Nanobody mutants against shikimate kinase

An exposed phenylalanine sits on a helix of shikimate kinase from Eubacteriales, in a site that also takes in a glycine-rich loop and several arginines.

Target sequence: MKNIVLIGFMGTGKTTVGRRLALRLGLEFIDTDAEIERVAGKTIQDIFARHGLIRFRSEEALVIKRLSLQGGRVVATGGGAVLDSKNVDSLKKNGVLVRLTAPPEVIVQRVGKRRNRPLLNHGGALLETVQRLMREREEIYGQAADFTVDTGALSKDETVERIVSFLRKDVD

Starting nanobody: QVQLQESGGGLVQPGGSLRLSCAASGSIFFLGYTGWYRQPPGKQREWVATISTFGKAIYADSVKGRFAISRDNAKNTVYLQMNDLKPEDTAVYYCNAFFEDGQSWGQGTQVTVSS

Every structure and every change in binding here is computed, not measured. Numbering is sequential along each chain, with no antibody scheme.

At the start, the binder's Tyr33 and Phe98 rest against that phenylalanine, target Phe48. CDR1 also reaches target Met10, His122 and Leu126, CDR2 lies along target Gln45 and Arg115, and Glu100 in CDR3 pairs with target Arg137. Each mutant is made from the best design so far, the baseline, and compared with it.

1. For L31D with F98W, the predicted verdict is a severely impaired binder. In the baseline, Leu31 of CDR1 lies against target Met10 and Leu126, and Phe98 of CDR3 sits among target Phe48, Leu53 and Phe56. The mutant has no reliable placement. A carboxylate suits a greasy surface poorly and an indole may be too large, but either mutation could be responsible.

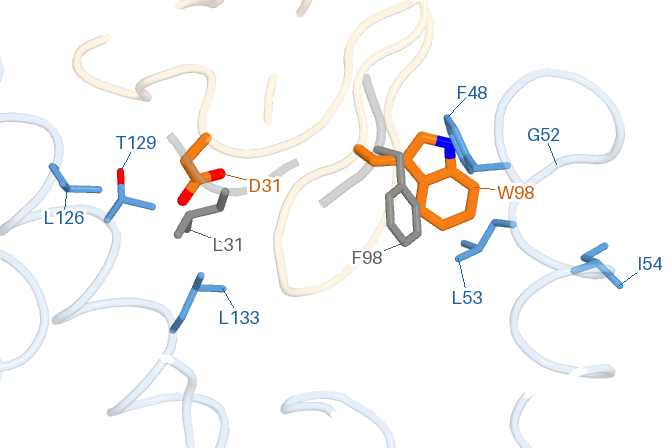
L31D and F98W laid onto the baseline pose, with old side chains gray, new ones orange, and target residues including Phe48, Leu53 and Leu126 blue. Throughout, dashed lines are the polar contacts of just the one model drawn; the text follows the consensus of the predictions, so the two can differ.

2. If S27A goes ahead, the baseline is expected to be roughly matched as a binder. Ser27 in CDR1 hydrogen-bonds to the backbone of target Leu126, whereas alanine only grazes target Thr129. That bond seems to be worth little, perhaps because water serves about as well. The baseline stays.

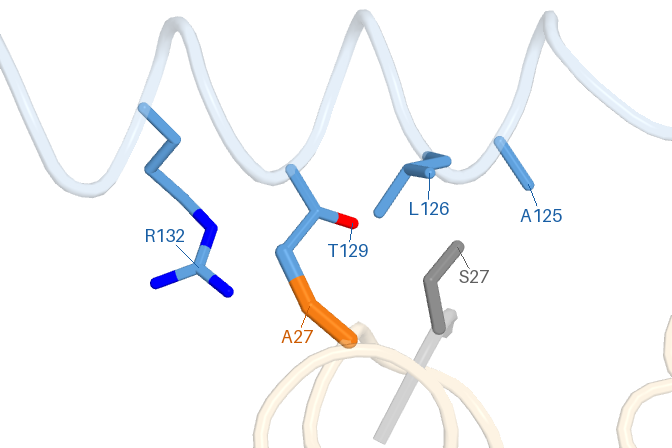
S27A beside target Ala125, Leu126 and Thr129.

3. The predicted binding outcome for G26H, S27W and D101K, against the baseline, is a large loss. Binder Gly26 only brushes target Thr129, and binder Asp101 is just within reach of target Leu83 and Arg137. With no dependable pose for the mutant, I can only suspect that the rings crowd CDR1 or that Arg137 repels the lysine.

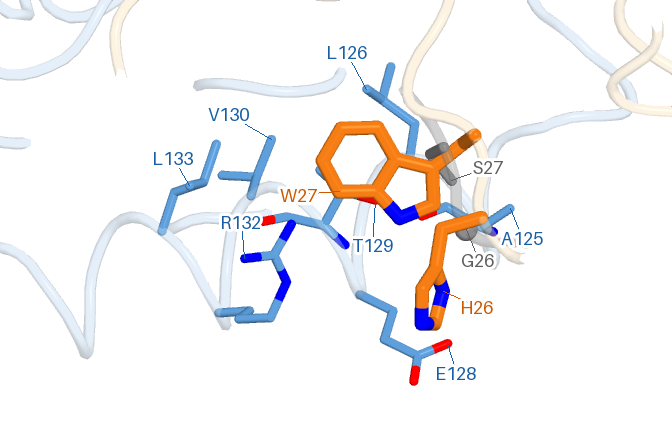
G26H and S27W laid onto the baseline pose, near target Leu126, Thr129 and Arg132.

4. In the presence of S27D, L31F and T50I, modelled binding appears greatly diminished. The original binder residues engage the target's Leu126 backbone, its Met10 and Leu126 patch, and its Gln45, respectively. The new contacts cannot be trusted, so the added charge at position 27 cannot be separated from the added bulk at 31 and 50.

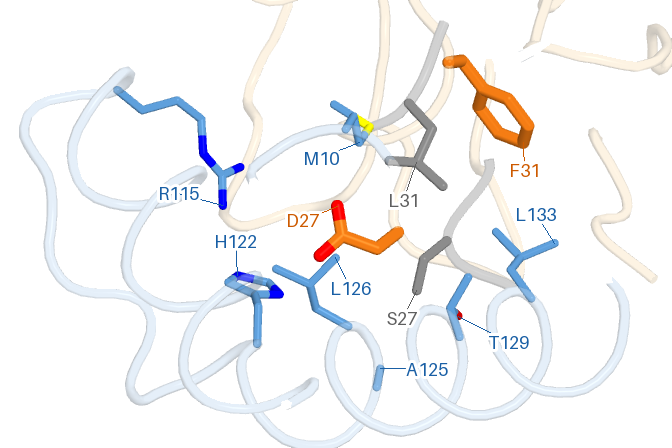
S27D and L31F with target Met10, His122 and Leu126.

5. Basically, T50D, F54M and G55E push predicted binding sharply downward. All lie in CDR2, where Thr50 leans on target Gln45, Phe54 covers target Arg115 and bonds through its backbone to target Arg117, and Gly55 skims that same Arg117. No convincing complex forms in the model. Acids might look attractive near arginines, but losing the ring or the glycine's flexibility, or burying an aspartate, may cost more.

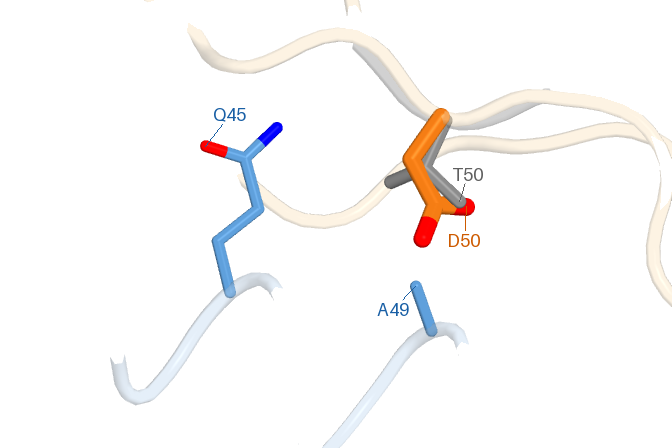
T50D laid onto the baseline pose, beside target Gln45 and Ala49.

6. Carrying S27A, F30L and Y33F, the nanobody is predicted to bind more readily. In CDR1, Ala27 trades the serine's hydrogen bond for packing against target Ala125 and Leu126 and a backbone bond to target Thr129. Leu30 keeps the contact with target His122 and adds Leu126, while Phe33 stays on target Gln45 and shifts from Phe48 to Ile44. Elsewhere, binder Asn96 meets target Phe48 and binder Glu100 meets target Met10. A trimmer, less polar loop may seat better, though no single mutation can take the credit, and S27A alone is neutral. This becomes the baseline.

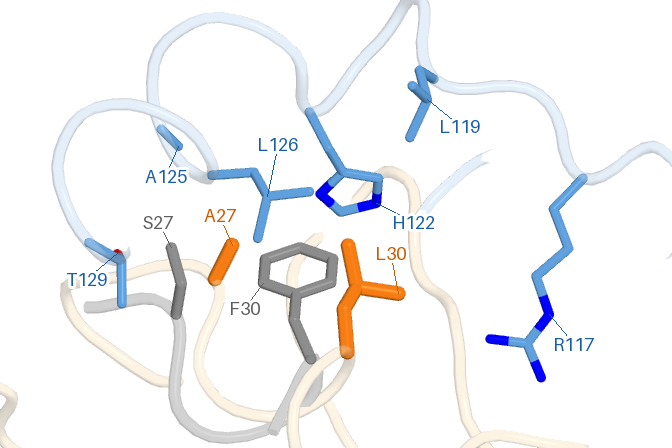
S27A and F30L with target His122, Ala125, Leu126 and Thr129.

7. For T50V, the computed verdict is an impaired binder. Valine keeps the threonine's packing and backbone hydrogen bond with target Gln45 and adds target Ala49, while binder Phe33 regains target Phe48. Farther off, binder Ala27 loses its bond to target Thr129, and binder Asp101 its packing against target Arg137. The local contacts do not explain why swapping a hydroxyl for a methyl hurts. Thr50 stays.

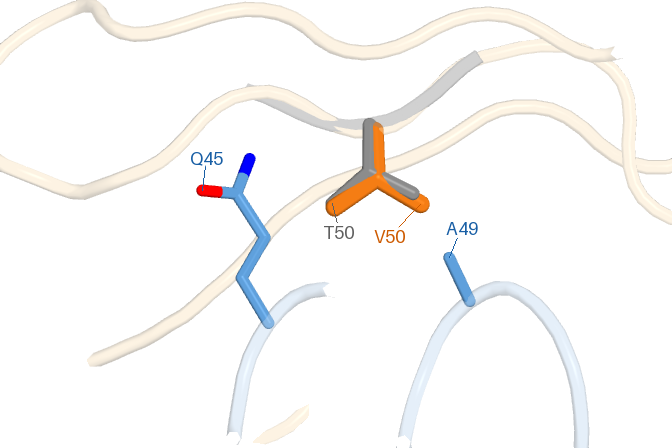
T50V beside target Gln45 and Ala49.

8. If A27S, F99D and E100D go ahead, the baseline is expected to remain by far the better binder. Binder Glu100 lies against target Met10 and Gly79, with hydrogen bonds to Met10 and Arg57, while binder Phe99 lightly touches target Leu133 and Arg137. The mutant cannot be placed with confidence. Since serine and alanine perform alike at position 27 in the starting design, I suspect CDR3, where Asp100 may fall short and Asp99 puts charge beside a leucine.

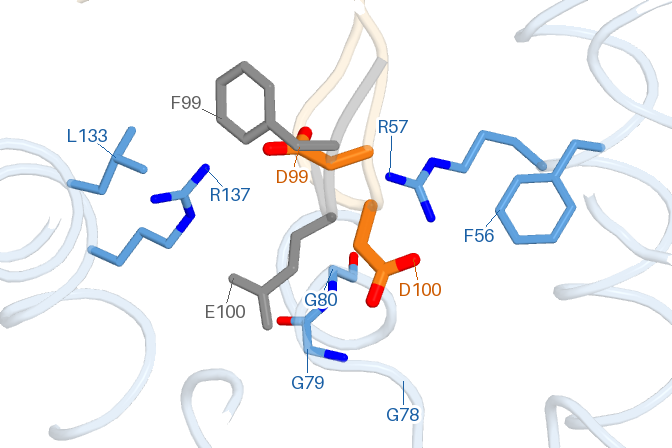
F99D and E100D laid onto the baseline pose, near target Arg57, Gly79, Leu133 and Arg137.

9. The predicted outcome for D101W with G102T, relative to the baseline, is a gain. Binder Asp101 touches target Leu83 and forms a salt bridge with target Arg137. Tryptophan gives up that bridge but spreads across target Phe56, Arg57, Glu60, Gly80, Leu83 and Asp84, hydrogen-bonding to Glu60. Binder Gly102 scarcely meets target Leu53 and Arg57, whereas threonine hydrogen-bonds to Arg137, as does the backbone of binder Glu100. CDR1 loses some contact with target Ala125, Leu126 and Thr129. Plausibly the indole fills a hollow while its neighbours satisfy the arginine, and both mutations are carried forward.

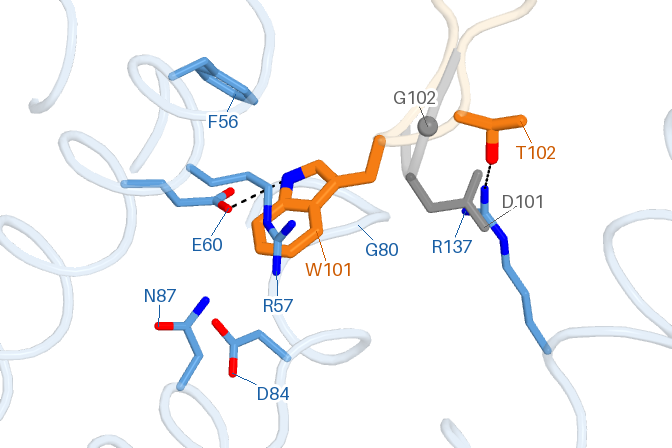
D101W and G102T among target Phe56, Arg57, Glu60, Asp84 and Arg137.

10. With S52L present, computed binding appears much diminished. Ser52 in CDR2 makes only glancing contact with target Gln45, yet leucine leaves no credible pose. So slight a contact does not explain the result. There may be no room for leucine, or the hydroxyl may help shape the loop.

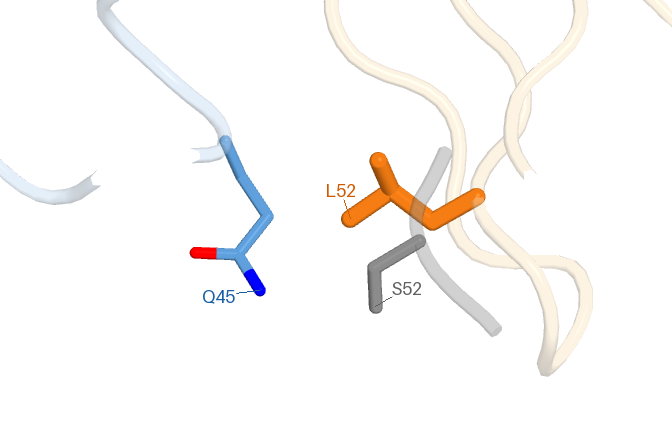
S52L beside target Gln45.

11. Put simply, A27Q, F98D and E100Y drive predicted binding far downward. The mutant, whose placement is uncertain, replaces the alanine resting on target Leu126, the ring among target Phe48, Leu53 and Phe56, and the carboxylate paired with target Arg137. Charge in a hydrophobic cluster and a missing salt bridge are both likely costs, but neither is tested alone.

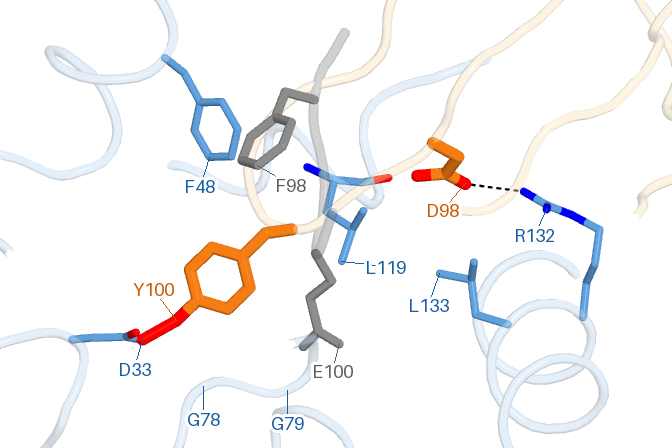
F98D and E100Y with target Phe48, Gly79 and Leu133.

12. Given L30H and T50W, the nanobody is expected to bind far less readily. In this baseline, binder Leu30 merely skirts target Arg115 and Leu119, while binder Thr50 sits directly against target Gln45. No trustworthy pose emerges. As even valine is unfavorable at position 50, tryptophan is my first suspect, though the histidine may contribute.

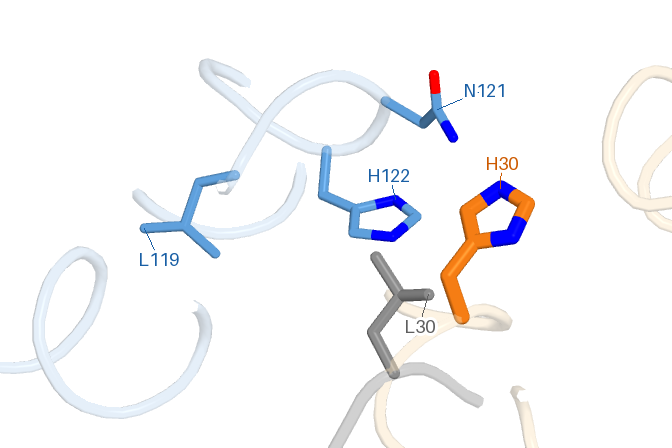
L30H near target Leu119, Asn121 and His122.

13. For T102D, the predicted verdict is an improved binder. The threonine's hydrogen bond to target Arg137 becomes a salt bridge, which apparently outweighs the like charge of target Glu136 nearby. Binder Ala27 and Leu30 recover target Ala125 and Leu126, respectively. Binder Glu100 exchanges hydrogen bonds with target Met10 and Arg137 for a backbone bond to target Arg57, and binder Trp101 leaves target Phe56. This mutation is made alone, so it earns the credit and joins the baseline.

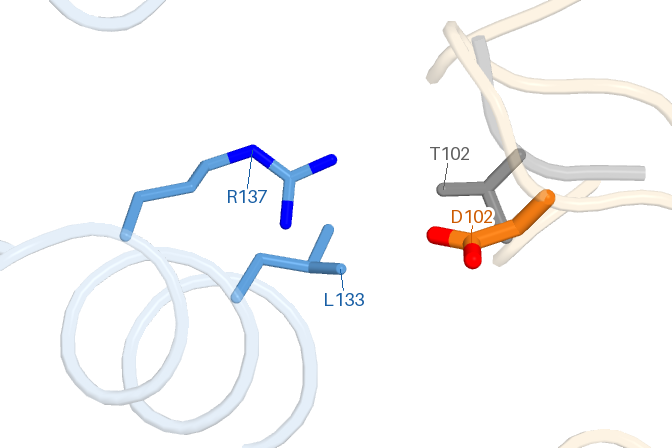
T102D beside target Leu133 and Arg137.

14. If A27R, F54N and F99I go ahead, the baseline is predicted to be much the better binder. Where binder Ala27 fits against target Ala125 and Leu126, arginine brings positive charge close to target Arg132. Binder Phe54 covers target Arg115, and binder Phe99 now lies on target Phe9, Met10 and Leu133, but neither replacement holds a steady contact. Binder Leu30 slips off target Leu126, and binder Glu100 and Trp101 rearrange. Repulsion and lost aromatic packing could both contribute.

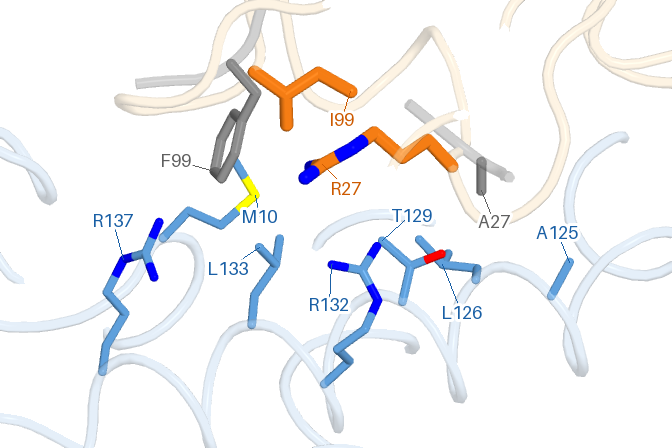
A27R and F99I with target Met10, Leu126, Arg132 and Leu133.

15. The modelled outcome for T53D with E100Q, against the baseline, is a heavy loss. Binder Thr53 rests on and hydrogen-bonds to target Arg115, while binder Glu100 lies over target Gly79 and Gly80 and pairs with target Arg137. Glutamine keeps the length but not the charge, which points to the salt bridge. With no reliable pose, however, Asp53 cannot be ruled out.

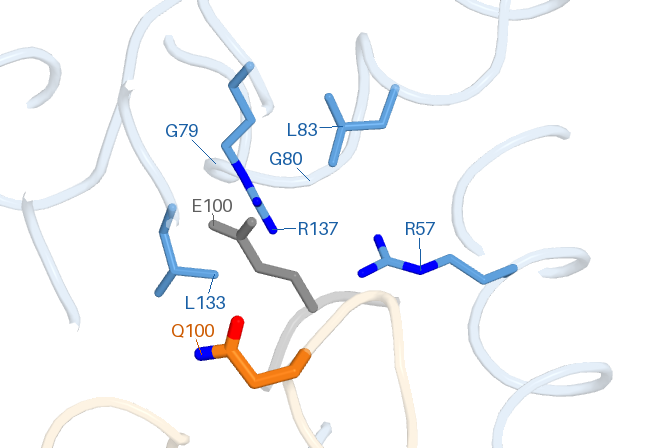
E100Q laid onto the baseline pose, near target Arg57, Gly79, Gly80 and Arg137.

The best design overall is mutant 13, which is predicted to bind far better than the start and has a confidently modelled interface. It differs from the start by S27A, F30L, Y33F, D101W and G102D.

Final nanobody: QVQLQESGGGLVQPGGSLRLSCAASGAIFLLGFTGWYRQPPGKQREWVATISTFGKAIYADSVKGRFAISRDNAKNTVYLQMNDLKPEDTAVYYCNAFFEWDQSWGQGTQVTVSS

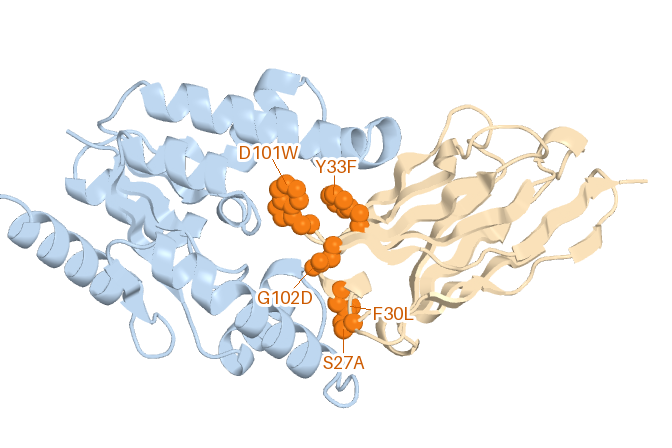
The final complex, with the target pale blue, the binder pale orange and the side chains that differ from the start as orange spheres.

Against this target, the predictions favor a CDR3 that mixes aromatic rings with acids. Binder Phe98 faces target Phe48, Leu53 and Phe56, binder Phe99 covers target Phe9, Met10 and Leu133, and binder Trp101 lies by target Arg57, Gly80 and Leu83. Binder Glu100 and Asp102 both pair with target Arg137. Of these preferences, only Asp102 is isolated by a single mutation.

In CDR1 they favor nonpolar side chains: alanine at 27 and leucines at 30 and 31 around target Leu126, and phenylalanine at 33 against target Ile44, Gln45 and Phe48. In CDR2 they favor the small hydroxyl-bearing Thr50 and Ser52 near target Gln45, with Thr53 and Phe54 kept on target Arg115.

They disfavor valine at binder position 50 and leucine at 52. On the weaker evidence of combined mutations, they also argue against bulk or charge at 27, acids in place of the hydrophobic residues at 31, 98 and 99, removing the ring at 54, and shortening or neutralizing Glu100.